# Fitting a minibinder to an archaeal DUF424 protein

An exposed strand edge poses a double chemical problem: its backbone needs hydrogen-bond partners, while the greasy side chains around it need covering without burying nearby charges. The target here, a DUF424 domain-containing protein from a Thermoprotei archaeon, offered such an edge to a 73-residue minibinder. All structures and binding outcomes below were computed, and none was measured experimentally.

Target sequence: MKNMCYVKVHEVRGEVVVSICDADLLGKKFKQGNIVIDFSSSFFGGKLMEIDQALALLEAATIASLFGENVINRAIEKGLLSKDAPIKVAGIPHVQLIR

Starting binder: RLRIEKSEDGNTLTLIFEDPDGSEPREFIVHLVVDGDSVLLSLLEPASSAAAIEQLARDIVEYKDEIIAAARQ

Predicted structure:
Amino acid sequence: MKNMCYVKVHEVRGEVVVSICDADLLGKKFKQGNIVIDFSSSFFGGKLMEIDQALALLEAATIASLFGENVINRAIEKGLLSKDAPIKVAGIPHVQLIR
Amino acid sequence: RLRIEKSEDGNTLTLIFEDPDGSEPREFIVHLVVDGDSVLLSLLEPASSAAAIEQLARDIVEYKDEIIAAARQ
Repeated sequence: MKNMCYVKVHEVRGEVVVSICDADLLGKKFKQGNIVIDFSSSFFGGKLMEIDQALALLEAATIASLFGENVINRAIEKGLLSKDAPIKVAGIPHVQLIR
Repeated sequence: RLRIEKSEDGNTLTLIFEDPDGSEPREFIVHLVVDGDSVLLSLLEPASSAAAIEQLARDIVEYKDEIIAAARQ
């Protein structure tokens, strides 16, 4: 499932906020020292789709949160992100995009 | 209310969100990259949890235009 991700759409104060995370992260918890990221939160999940489909949805999003090496590497390949932007949290790369 | 401080090298923002009820401000330090029409932010502090990332995403919504303007200065 390296080409699959979960996409969840939130509407907050009239803005469309999209979370996209690698499919193999959902429901997992990662720790590095005192740092914990838990992908079982209601912020994650939603519809399973191919990463390219999910990245196409970014055209309509004003805020997007991207998690995982597969989603982020593909977004960099497509020119949607600079490779310098993501920061790893407990080994998992993450970035928020706003436009 | 939002206060924004940009680092001297331009690579980070400190975002301080204050609610009018006098509660403790929420402070986030983010890594910043401006890439064409997009502003890219990654949480540096507090140490990321799902709750911190979700809270940052919700706080950004209210002040999106201010954050974009500060990032592009």

The binder's fourth strand paired with target Q96 and I98, flanked by its third strand and a helix. Each candidate carried one replacement in the parent sequence, meaning the best design so far, and was judged against that parent.

## The strands and the neighboring helix

H31->R, in the binder's third strand, gave a poorer predicted binder. Arginine kept the hydrogen bond to the backbone of target D84 and the contact with I87, but left A85. Its broad guanidinium group may have fitted less well than the compact ring, though the contacts did not settle the cause.

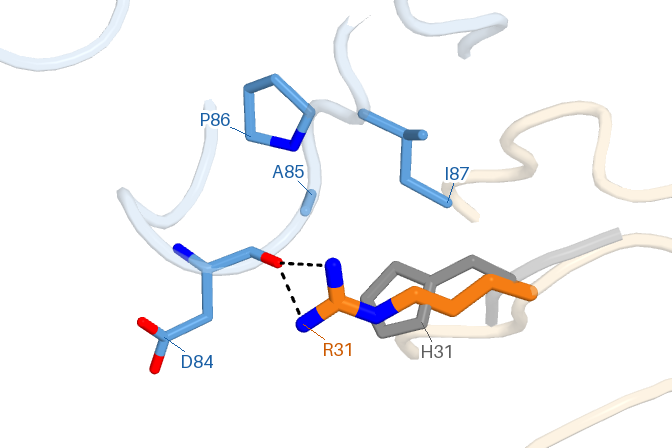
H31->R beside target D84, A85 and I87, with the old side chain gray, the new one orange and target residues blue. Each close-up shows one of several predicted models, with close polar atoms joined by dashes; the text follows the consensus of the predictions, so the two can differ.

Computed binding went down with L40->V in the fourth strand. Leucine had nestled among target L81, A85, V95 and L97, and valine no longer reached L81. The shorter side chain probably left this hydrophobic pocket underfilled.

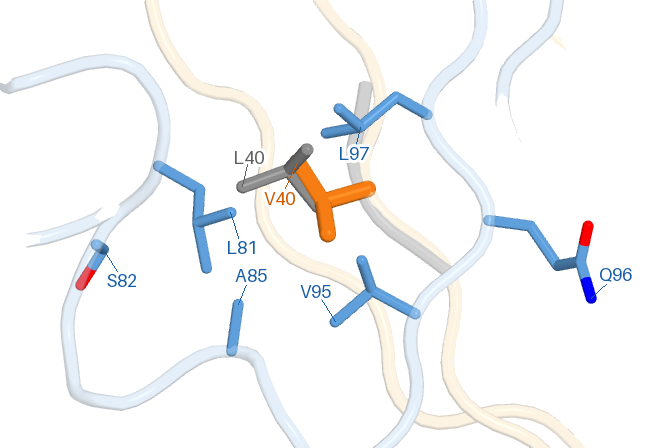
L40->V among target L81, A85, V95 and L97.

E54->I, in the helix, left predicted binding about level. Isoleucine retained the contact with target F43 and added F44, a reasonable match for aromatic rings. Contacts elsewhere both appeared and disappeared, and the parent stayed.

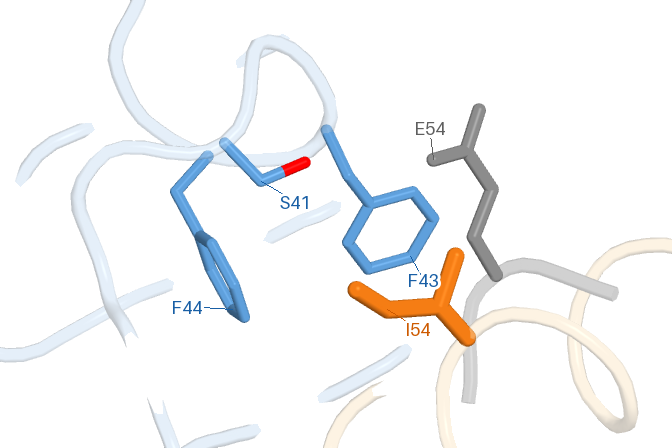
E54->I near target S41, F43 and F44.

K64->E, further along the helix, was strongly disfavored by the calculation. Lysine had lain against target T62 and I63 and hydrogen-bonded to the backbone of the terminal R99. The variant could not be placed reliably, so its contacts were unknown. Plausibly, a negative charge was repelled by nearby target E15 and the chain's terminal carboxylate.

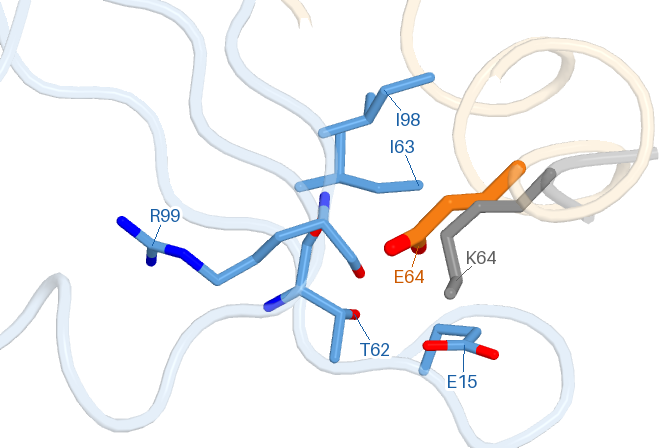
K64->E, with the variant laid onto the parent's pose, near target E15, T62, I63 and R99.

The modelled interface deteriorated sharply with V33->E in the third strand. Valine had rested on target D84 and A85. Glutamate hydrogen-bonded to S82 and the A85 backbone, but the D84 contact went, as did binder D35's bond to the S82 backbone. The new bonds probably could not repay placing one acid close to another.

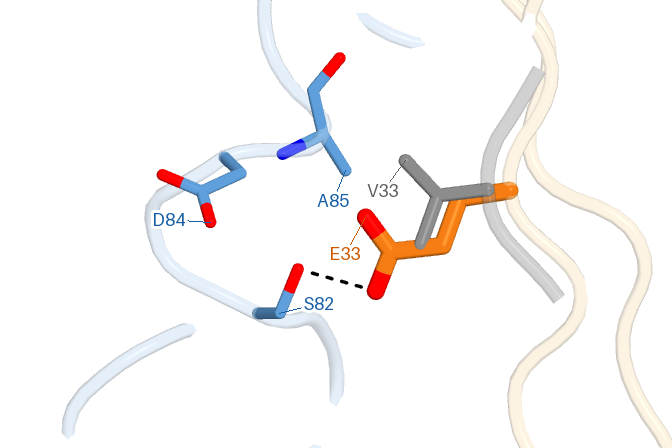
V33->E beside target S82, D84 and A85.

I60->M, in the helix, produced a better predicted binder and became the parent sequence. Isoleucine had touched only target I98, whereas methionine also reached I63. Although neighboring binder residues lost some contacts, the longer, flexible chain seemed well suited to spanning these hydrophobic side chains.

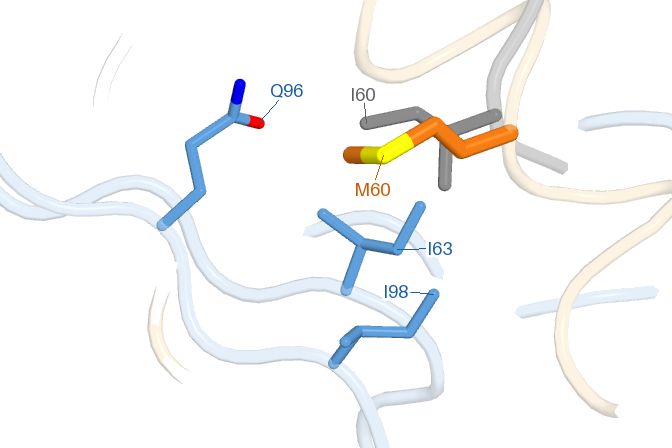
I60->M near target I63, Q96 and I98.

## The loop before the helix

S48->Y was expected to be a weaker binder. Serine had touched target V89 alone, while tyrosine spread over I37, F67, V89 and H94. Binder L40 meanwhile lost target V95, so fitting the ring may have disturbed the strand's seating. More contact did not mean a better fit.

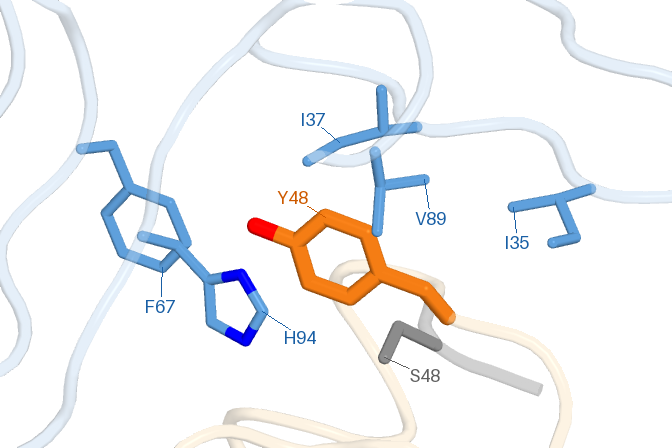
S48->Y among target I37, F67, V89 and H94.

With A52->P, computed binding went up, and the proline was carried forward. Alanine had made no consistent contact, and proline only grazed target V36. Nearby, however, binder A51 gained a backbone hydrogen bond with target N34, and binder L43 met target I35 and hydrogen-bonded to H94. Proline restricts backbone rotation, so it likely held the loop in a shape suited to pairing.

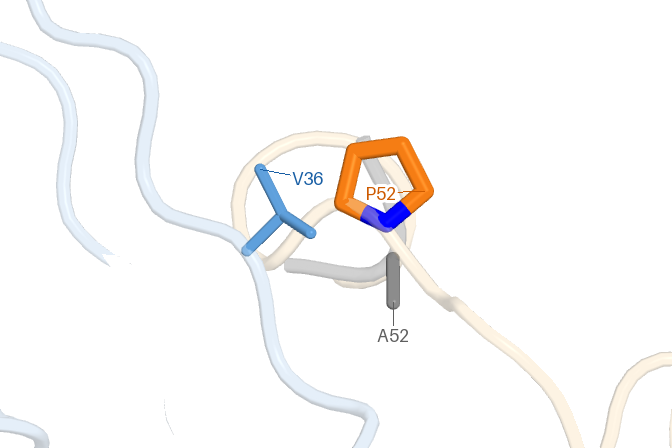
A52->P next to target V36.

## The helix face and the margins of the site

V61->F, in the helix, made no clear difference to computed binding, and the parent was kept. Phenylalanine added target V17 and I63 to valine's partners V12, R13 and E15. Binder M60 lost both I63 and I98, suggesting that the ring merely displaced its neighbor.

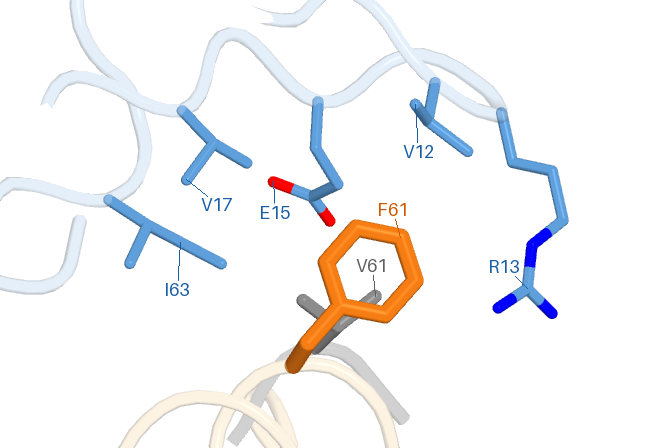
V61->F against target V12, R13, E15, V17 and I63.

The calculation was indifferent to E45->D in the fourth strand, which was not retained. Both acids only brushed target I35, so shortening the side chain had little to disturb.

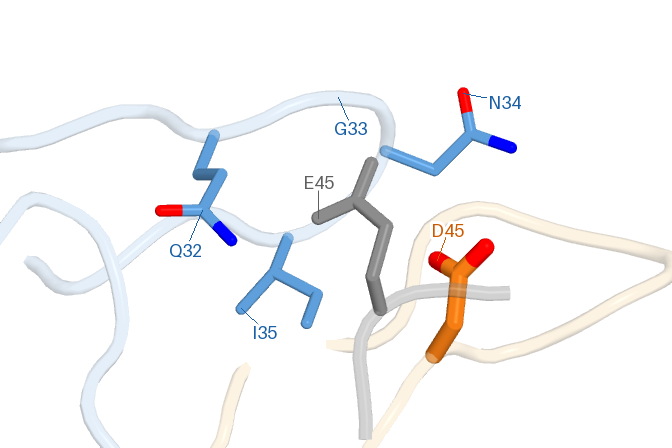
E45->D near target N34 and I35.

L43->I, in the same strand, also left the modelled interface about as good, and leucine stayed. Both isomers covered target I35 and kept the hydrogen bond to H94. That bond involved backbone, and the hydrophobic contact apparently tolerated either branching pattern.

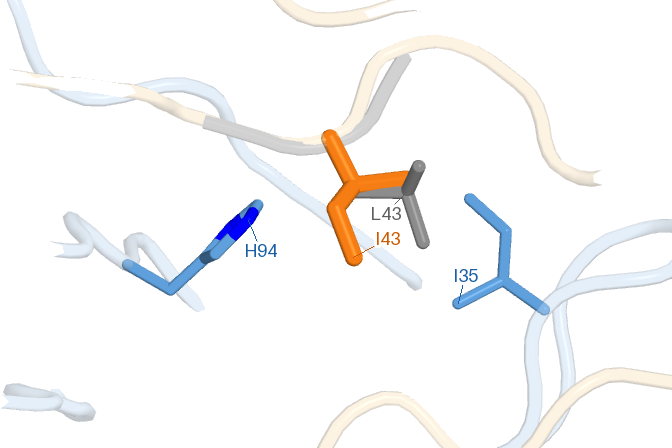
L43->I beside target I35 and H94.

S49->D, in the loop, was a similar predicted binder and was set aside. Serine and aspartate each skimmed target N34, so the added charge probably remained in water.

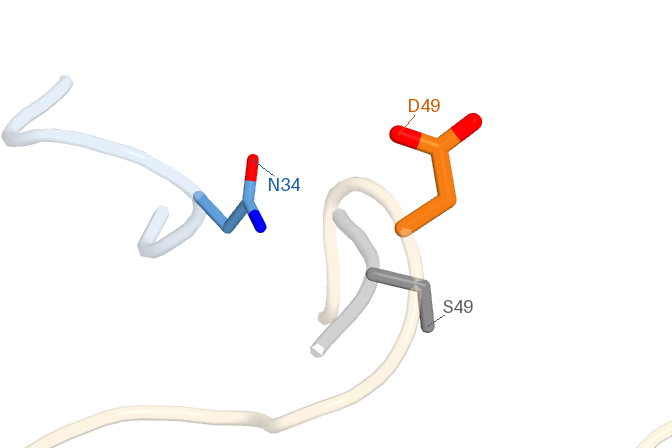
S49->D next to target N34.

## The paired strand and its surroundings

L41->F was disfavored by the calculation. The backbone pairing with target Q96 survived, and the ring added packing against Q96 and I98. However, binder V61 lost target E15, and binder E62 lost its salt bridge to target R13. Extra bulk on the strand may have nudged the helix out of place.

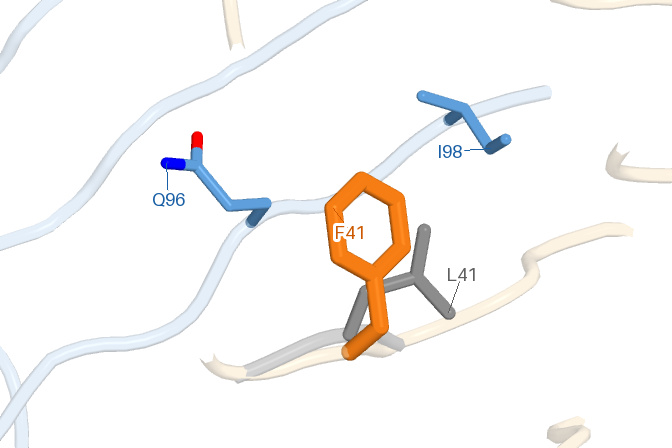
L41->F beside target Q96 and I98.

Predicted binding held steady with E45->A, and the parent again stayed. Alanine, like glutamate, made only a glancing contact with target I35. Together with the aspartate result, this suggested that neither length nor charge mattered much here.

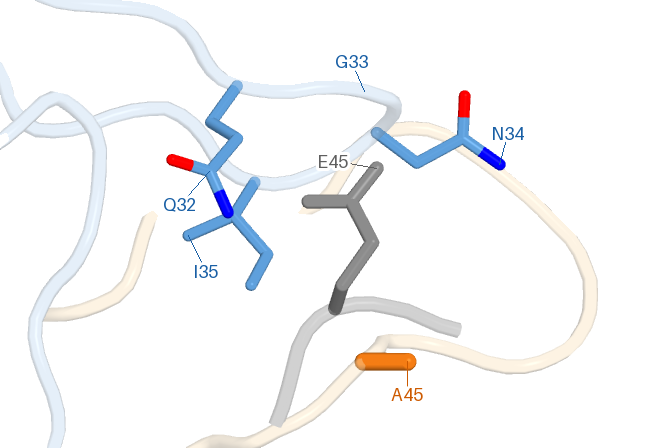
E45->A near target N34 and I35.

The modelled interface improved with A57->V in the helix, which became the new parent. Both residues touched target F43, while the contact with target I63 passed from binder M60 to V61. Two extra methyl groups may have filled the space against the aromatic ring more snugly, though the contacts alone did not show this.

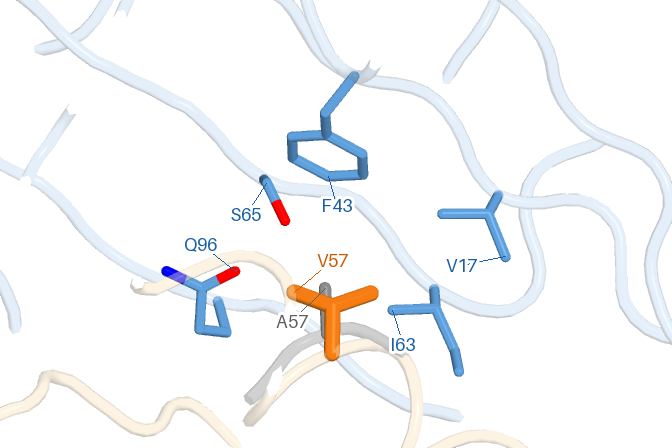
A57->V near target V17, F43, I63 and S65.

H31->K was expected to bind about as well as its parent and was not adopted. Lysine kept the backbone bond to target D84 and the I87 contact but lost A85, while binder V33 lost target D84. Arginine had also given up A85, in an earlier parent, so neither that loss nor positive charge alone explained its poorer showing.

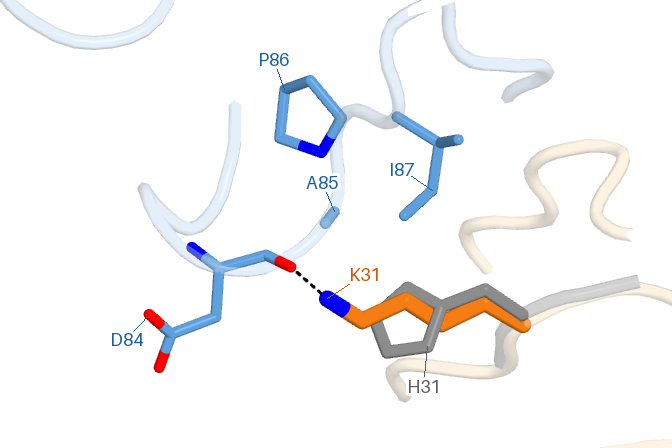
H31->K beside target D84, A85 and I87.

## What the target wants

The best design combined A52->P/A57->V/I60->M. It was a far better predicted binder than the start, with a confidently modelled interface.

Final binder: RLRIEKSEDGNTLTLIFEDPDGSEPREFIVHLVVDGDSVLLSLLEPASSAAPIEQLVRDMVEYKDEIIAAARQ

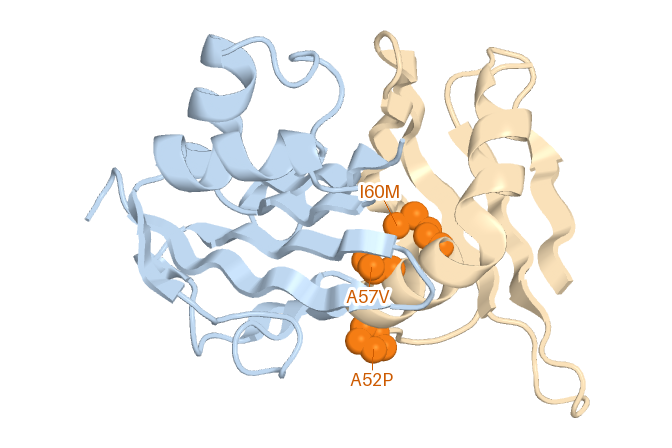
The final complex, with the target pale blue, the binder pale orange and the side chains that differ from the start as orange spheres.

The predictions favored a binder paired through its backbone at two target edges: V39 and L41 with target I98 and Q96, and A51 and I53 with target N34 and V36. Proline at binder position 52 appeared to support the second pairing.

Among binder side chains, they favored leucine at 40 to reach target L81, valine at 57 against target F43, and flexible methionine at 60, which ended up over target Q96 and I98. Lysine suited 64, where it formed a salt bridge with target E15 in the final model and bonded to the R99 backbone. Nonpolar valine suited 33, and histidine or lysine served at 31. Positions 43, 45, 49, 54 and 61 tolerated the replacements tried, without gain.

The calculations weighed most heavily against glutamate at binder 33 or 64, both near target acids. They also disfavored shortening L40, arginine at 31, and aromatic rings at 41 or 48, where new contacts came with losses elsewhere.